# Designing a minibinder for a Methylobacterium phosphohydrolase

The target is a phosphohydrolase from Methylobacterium.

Target sequence: MLAHPVEGSVPTIFDAHTFALTAHAGQLDKGGEPCMRHLERVANAALARAGHARLVDGLDIDPMRVMQAALLHDVLEDTPRTPADLRAAGFGPDVIRTVLILTKPQARVAYSERIASLIEAGDFAAILVKMSDTEDNLCPSRIPPNATFLRERYATAFARLKEAATAAGYTGR

Starting binder: MKEEKKELKEQLRELKKAFRELLKRFSDADDDGSEEYYEERRHLRDVFIILTKLARSGKMPISDAKQLLTYFVFKFYRNRRR

The predicted pose of the binder on its target:
């Protein structure tokens, strides 16, 4: 049964959603909500941002691929799935590269170094996804009330990512 | 050529009507008043506006716009059938 895309039949947004849903099955965030809800909110935000970048700013970015990467952005970090699994599901090298850039390195590095390395990689899609990810992490229900350091960490990261996006010509939120 | 563009424009009009109706139904339901809900609504409103403009301007294939709208339609139905 051929389920793999050729050019013009690349994976759909449904394919990305199902891949993430299956891979993250049973995972909850610290607030007890399914992790998939976080991925969905991040994907919606990243789509809006990539759409703005494409429409208003005239940047060469594919909103469909950005949204797919956003749905998949934790899959290599938080599940046993591998880049080979993404390839077998038909995701192209651009989506896989963006997901790899979004994945925490094996070596322990400071969070600020992780953000700096992400920006340095120069993948605009990854920057937009990470902006959307940190925005969602700033929601009050996702941060314990007494964890001011997490709030400051995510706010600083968002500001740095936004500066990088602005330098690339992005004018959206 | 002319007939294809005319048909695609009609398809986009029908998709915009469907998404607008879903957004109205979504806005009438108060999920839980959380910051996540309000942030998500802001982005979804932006998505609706941007997708229709991208498709109309040719900066997104109409097939991609249809796929994304269908995805949001399906997602809202699943969230409400429980």
């Amino acid at each position: 049964m051929l389920a793999h895309p050729v050019e013009g039949s690349v994976p759909t947004i449904f394919d990305a959603h199902t891949f993430a849903l299956t891979a993250h099955a049973g995972q909850l965030d610290k607030g007890g909500e399914p992790c998939m809800r976080h991925l969905e909110r991040v994907a919606n935000a990243a789509l809006a941002r990539a759409g703005h970048a494409r429409l208003v700013d005239g940047l060469d970015i594919d909103p469909m691929r950005v949204m797919q990467a956003a749905l998949l952005h934790d899959v290599l970090e938080d599940t046993p799935r591998t880049p080979a699994d993404l390839r077998a599901a038909g995701f192209g090298p651009d989506v896989i590269r963006t997901v790899l850039i979004l994945t925490k390195p094996q070596a322990r590095v400071a969070y600020s170094e992780r953000i700096a390395s992400l920006i340095e990689a120069g993948d605009f899609a990854a920057i937009l996804v990470k902006m959307s990810d940190t925005e969602d992490n700033l929601c009050p229900s996702r941060i314990p009330p007494n964890a001011t350091f997490l709030r400051e960490r995510y706010a600083t990261a968002f500001a740095r990512l936004k500066e990088a996006a602005t330098a690339a010509g992005y004018t959206g939120r | 050529m002319k007939e294809e563009k005319k048909e695609l424009k009609e398809q986009l009009r029908e998709l915009k009507k469907a998404f607008r109706e879903l957004l109205k139904r979504f806005s009438d339901a108060d999920d839980d008043g959380s910051e996540e809900y309000y942030e998500e609504r802001r982005h979804l409103r932006d998505v609706f506006i941007i997708l229709t403009k991208l498709a109309r301007s040719g900066k997104m294939p109409i097939s991609d716009a249809k796929q994304l709208l269908t995805y949001f339609v399906f997602k809202f139905y699943r969230n409400r059938r429980r």

All structures and effects described here come from computation, not from experiment.

## Round 1

What happens if we mutate the binder's histidine 43 to glutamine? The mutation is predicted to be neutral. In the binder's second helix, His43 touches the target's Ala45 and hydrogen-bonds to its Glu135, whereas glutamine only grazes target Asn44. The histidine's contacts seem dispensable. The starting design remains the template, our best design so far.

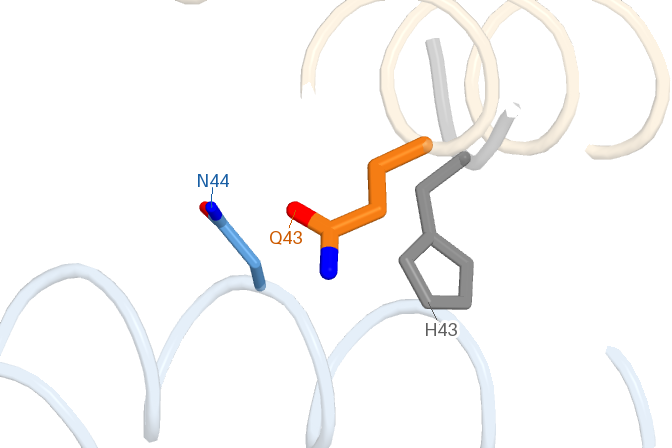
Histidine 43 to glutamine near target Asn44, with the old binder overlaid on the new pose, the old side chain gray, the new one orange and target residues blue. Only one of the repeated predictions is pictured each time, with dashes for its possible hydrogen bonds; the text counts only contacts that most of the models share.

## Round 2

Suppose we combine histidine 43 to glutamine with valine 47 to asparagine and lysine 53 to alanine? Predicted binding is stronger, and this becomes the template. Binder position 47 trades nonpolar contact with the target's Leu47 and Ala48 for a hydrogen bond to its Asn44. The binder's Ala53 still touches target Leu55, now joined by its Ile50. Gln43 again only brushes target Asn44 and was neutral alone, so the other mutations probably matter, though we cannot separate them.

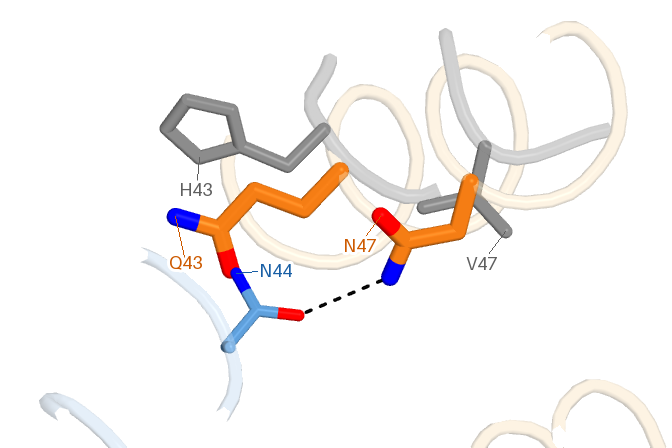
Histidine 43 to glutamine and valine 47 to asparagine near target Asn44, with the old binder overlaid on the new pose.

## Round 3

How about phenylalanine 72 to arginine, in the binder's third helix? This is predicted to destabilize the complex. The ring lies against the target's Asn44, Leu47 and Met67. Arginine hydrogen-bonds to Asn44 but gives up both hydrophobic partners, suggesting that a polar bond is poor compensation for uncovering this patch. The template stays.

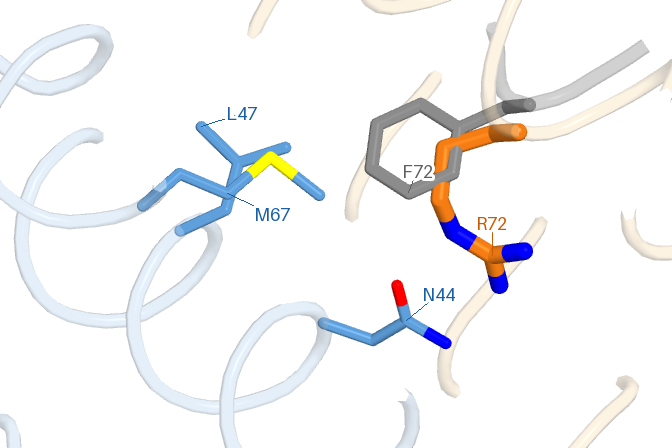
Phenylalanine 72 to arginine, with target Asn44, Leu47 and Met67.

## Round 4

What follows from asparagine 47 to serine, aspartate 64 to phenylalanine and lysine 75 to leucine? The set is predicted to be strongly deleterious and is dropped. In the template, these binder residues respectively hydrogen-bond to the target's Asn44, touch its Met64 near Asp62, and form a salt bridge with its Glu40. Lost polar pairings or the added bulk could be responsible, but the variant has no reliable modelled placement to tell us.

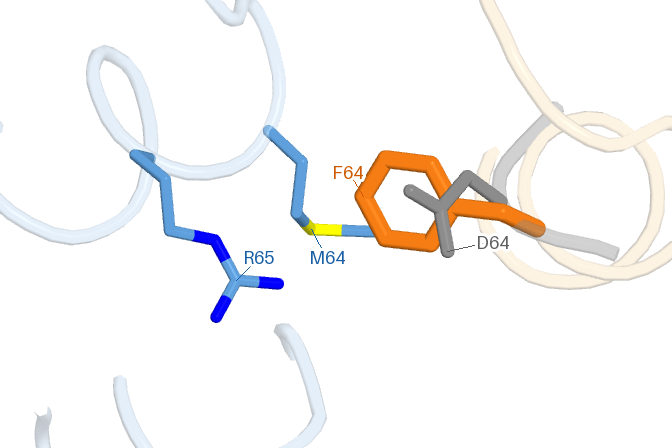
Aspartate 64 to phenylalanine near target Met64 and Arg65, with the variant overlaid on the earlier design's pose.

## Round 5

Does lengthening the binder's asparagine 47 to glutamine matter? Predicted binding is essentially unchanged, and we keep the template. The longer amide loses the hydrogen bond to target Asn44 and only skims that residue, so the bond appears to be optional.

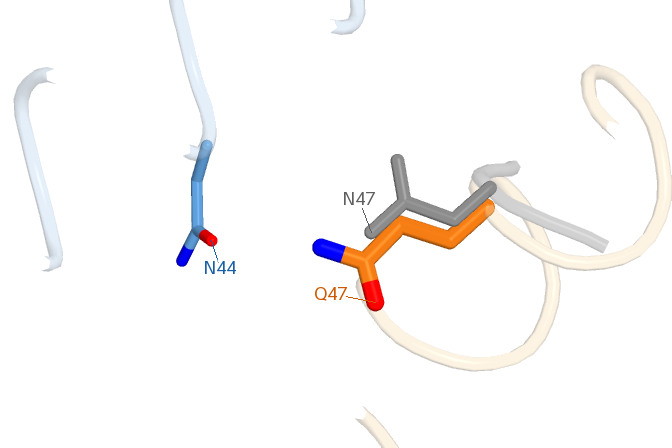
Asparagine 47 to glutamine beside target Asn44.

## Round 6

What if the third helix takes glutamine 67 to histidine, tyrosine 71 to isoleucine and phenylalanine 72 to serine? Predicted binding is much weaker, so none is kept. The binder's His67 touches target Ile13 but loses glutamine's hydrogen bond to that backbone and its contacts with Thr12 and Met64. Binder Ile71 reaches the target's Ile13 and Phe14 but, unlike tyrosine, neither His17 nor Met67. Binder Ser72 makes a backbone hydrogen bond with target Asn44 while leaving Leu47 and Met67. Removing both aromatic rings plausibly leaves this hydrophobic surface poorly covered, though no mutation is isolated.

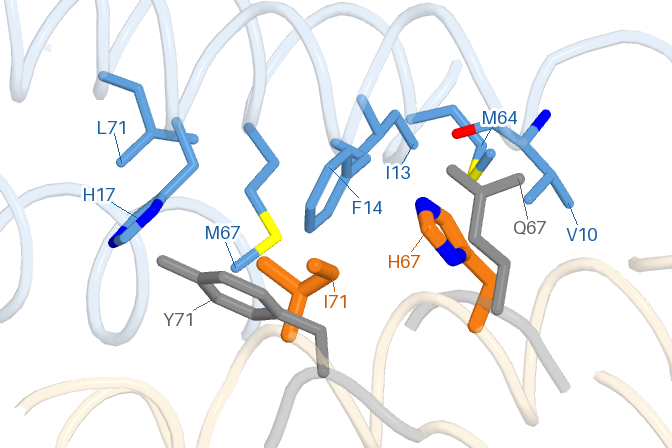
Tyrosine 71 to isoleucine and glutamine 67 to histidine, with target residues including Ile13, Phe14, His17 and Met67.

## Round 7

What about glutamine 67 to phenylalanine, leucine 68 to tyrosine and arginine 78 to tyrosine? These are computed to be highly unfavorable, and the template stands. The binder's Gln67 and Leu68 sit against the target's Ile13 and Met64, while its Arg78 pairs with target Glu40. Rings at 67 and 68 might crowd the site, and phenylalanine's side chain cannot hydrogen-bond to the Ile13 backbone. The variant's placement is too uncertain to confirm either idea.

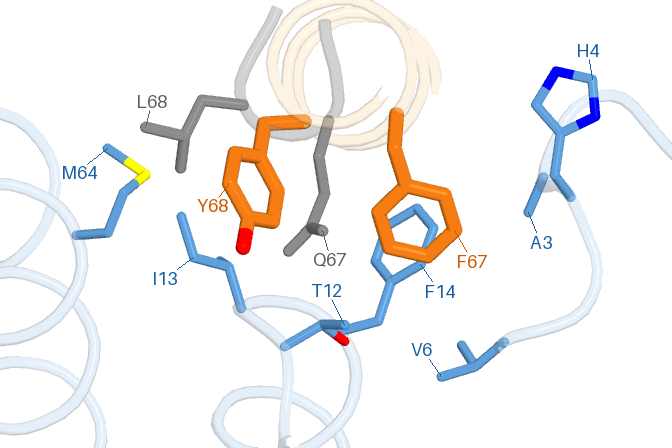
Glutamine 67 to phenylalanine and leucine 68 to tyrosine, with target residues including Thr12, Ile13 and Met64.

## Round 8

How does the binder respond to glutamine 67 to glutamate, leucine 68 to alanine and phenylalanine 76 to valine? The combination is predicted to be deleterious and is set aside. Binder Glu67 retains the hydrogen bond to target Ile13's backbone, but both it and Ala68 lose their packing against that residue. Binder position 76 has no lasting target contact either way. Thinner coverage of Ile13 may explain the result, as may an effect of valine on the binder's fold.

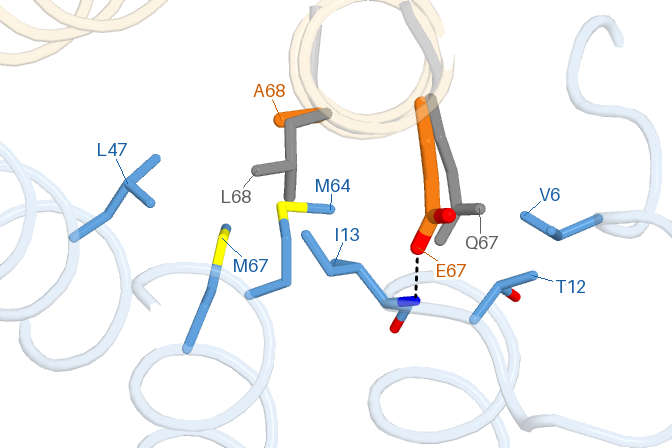
Glutamine 67 to glutamate and leucine 68 to alanine, with target residues including Thr12, Ile13 and Met64.

## Round 9

And asparagine 47 to histidine? The computed effect is neutral, leaving the template in place. The ring rests against target Asn44 without asparagine's hydrogen bond, while the binder's Lys75 gains one to that residue. Position 47 seems to accept several polar side chains.

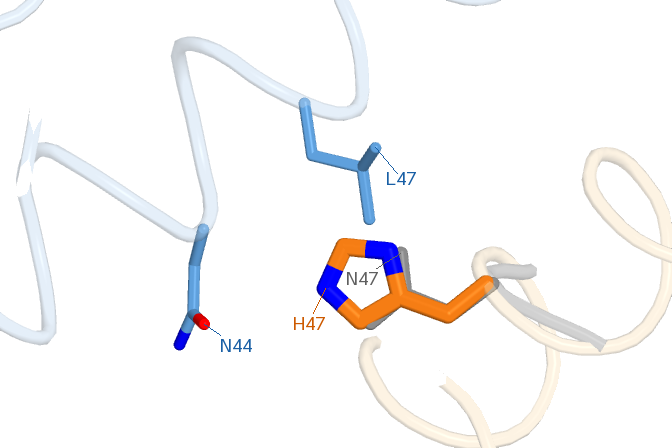
Asparagine 47 to histidine, with target Asn44 and Leu47.

## Round 10

What comes of tyrosine 71 to aspartate, arginine 78 to alanine and asparagine 79 to tyrosine? Together they are predicted to destabilize the complex severely, and are discarded. Binder Asp71 loses all of tyrosine's contacts with the target's Ile13, Phe14, His17 and Met67, and binder Ala78 cannot pair with target Glu40. The binder shifts, with its new Tyr79 meeting the target's Leu21, Met36 and Glu40. A short, charged side chain facing a largely hydrophobic patch is the likeliest cause, though it is not tested alone.

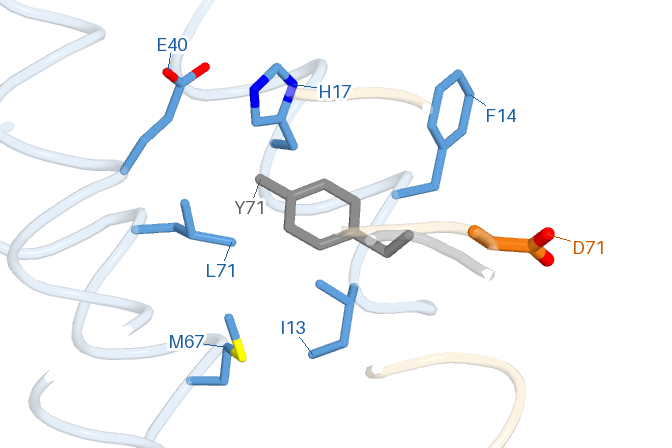
Tyrosine 71 to aspartate, with target residues including Ile13, Phe14, His17 and Met67.

## Round 11

What does alanine 53 to valine do in the second helix? Predicted binding stays about level, and the alanine remains. Either side chain touches target Leu55, while the binder's Ile50 moves from the target's Gly51 and Leu55 to its Ala48. The extra bulk appears merely to redistribute the packing.

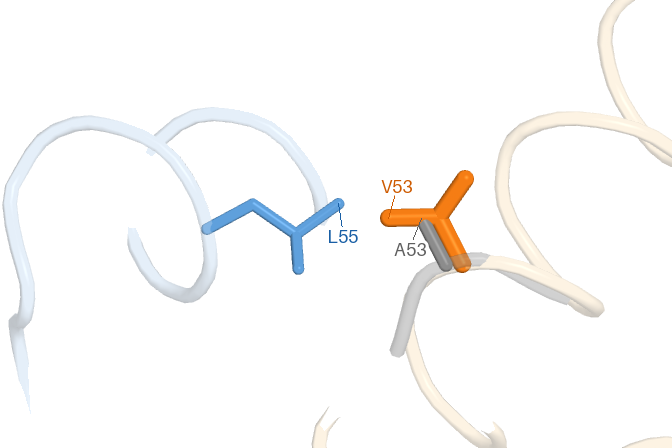
Alanine 53 to valine beside target Leu55.

## Round 12

What does glutamine 67 to glutamate do by itself? It is predicted to be neutral, so the template is unchanged. Similar in shape, glutamate keeps the contacts with the target's Thr12, Ile13 and Met64, including the hydrogen bond to Ile13's backbone. This points toward the mutations at binder positions 68 and 76 as the source of round 8's loss.

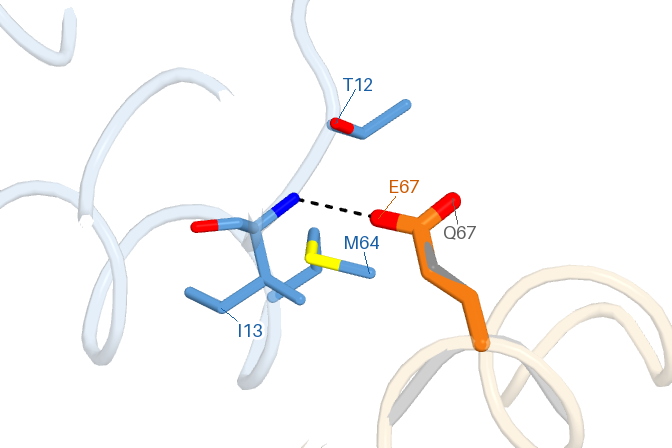
Glutamine 67 to glutamate, with target Thr12, Ile13 and Met64.

## Round 13

Now, what about arginine 78 to glutamine, late in the third helix? This is predicted to stabilize the complex and gives us a new template. The arginine forms a salt bridge with target Glu40, whereas glutamine makes no persistent target contact, so the contacts do not explain the gain. Perhaps the bridge is redundant, since the binder's Lys75 already pairs with that glutamate.

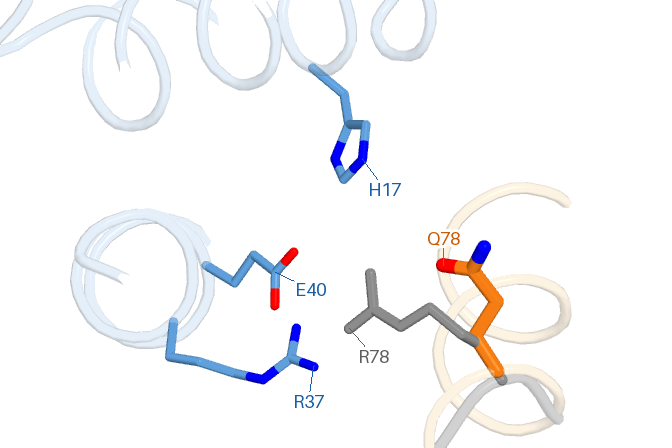
Arginine 78 to glutamine, with target His17, Arg37 and Glu40.

## Round 14

Where do leucine 44 to phenylalanine, glutamine 67 to glutamate and lysine 75 to glutamine take us? Predicted binding is weaker, and we retain the template. Binder Phe44 just brushes target Asn44, where leucine had no regular contact, and binder Glu67 keeps glutamine's partners. The binder's Gln75 gains a hydrogen bond to target Asn44 but loses the salt bridge to Glu40, a plausible cost.

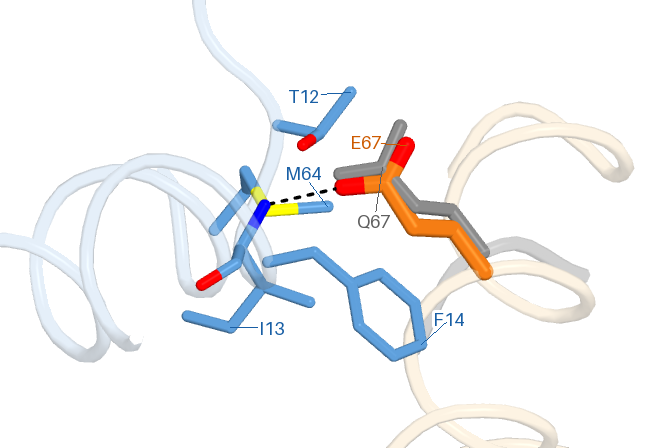
Glutamine 67 to glutamate, with target Thr12, Ile13, Phe14 and Met64.

## Round 15

What if glutamine 67 to glutamate and lysine 75 to glutamine come with threonine 70 to serine? This set is computed to be unfavorable and is not adopted. Binder Ser70 touches target Phe14 as threonine does, and binder Glu67 now reaches it too. Binder Gln75 again swaps the salt bridge with target Glu40 for a hydrogen bond to Asn44, so the loss does not require round 14's phenylalanine.

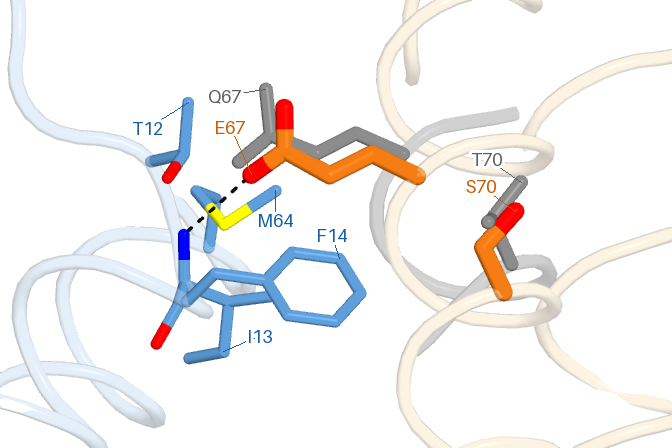
Glutamine 67 to glutamate and threonine 70 to serine, with target Thr12, Ile13, Phe14 and Met64.

## Round 16

How do aspartate 46 to alanine, threonine 70 to serine and lysine 75 to glutamine fare? They are predicted to be deleterious, and the template holds. Binder position 46 has no consistent target contact before or after, and Ser70 stays against target Phe14. Binder Gln75 makes the same swap as before. It is common to rounds 14 through 16, which suggests that the positive charge opposite target Glu40 matters, although it is never removed alone.

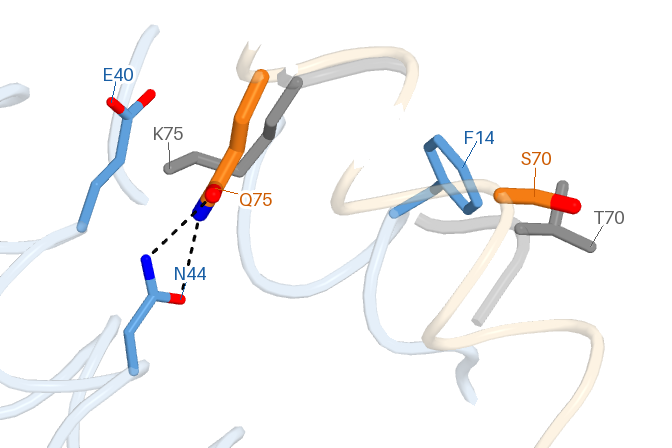
Lysine 75 to glutamine and threonine 70 to serine, with target Phe14, Glu40 and Asn44.

## Round 17

What do you expect from arginine 56 to lysine, isoleucine 62 to alanine and glutamine 67 to glutamate? Predicted binding weakens, so these are not carried forward. Binder positions 56 and 62 make no sustained target contact in either form, and Glu67 preserves glutamine's interactions. The contacts offer no explanation, though trimming the isoleucine might loosen the binder's own packing.

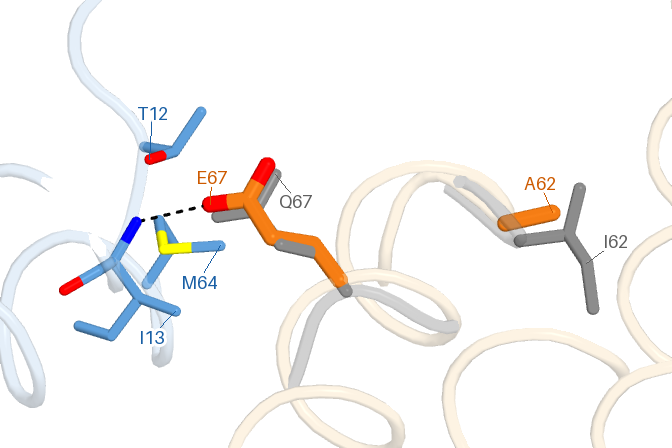
Glutamine 67 to glutamate and isoleucine 62 to alanine, with target Thr12, Ile13 and Met64.

## What the target wants

The best design comes from round 13 and carries histidine 43 to glutamine, valine 47 to asparagine, lysine 53 to alanine and arginine 78 to glutamine. Its predicted binding is far stronger than the starting design's, with a confidently modelled interface.

Final binder: MKEEKKELKEQLRELKKAFRELLKRFSDADDDGSEEYYEERRQLRDNFIILTALARSGKMPISDAKQLLTYFVFKFYQNRRR

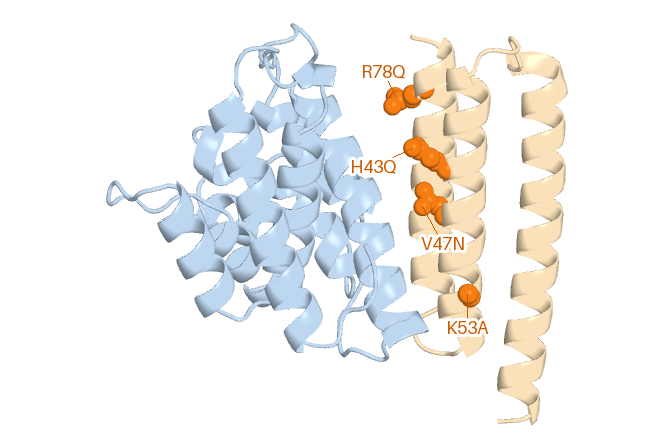
The whole final complex, with the target pale blue, the binder pale orange and side chains that differ from the start as orange spheres.

The predictions favor a hydrophobic face on the binder's third helix. Its Tyr71 and Phe72 cover the target's Ile13, Phe14, Leu47 and Met67, with the tyrosine also hydrogen-bonding to target His17, and its Leu68 meets the target's Ile13 and Met64. They favor glutamine or glutamate at binder position 67, bonding to target Ile13's backbone, and lysine at 75, opposite target Glu40, with glutamine preferred over arginine at 78.

The second helix looks more forgiving. Binder position 47 accepts asparagine, glutamine or histidine, and 53 accepts alanine or valine, joining Ile50 and Leu54 around target Leu55.

The predictions disfavor arginine at binder position 72. From combined mutations, and so less certainly, they also discourage losing the ring at 71, placing rings at 64, 67 or 68, shrinking Leu68 or Ile62, and removing the charge at 75.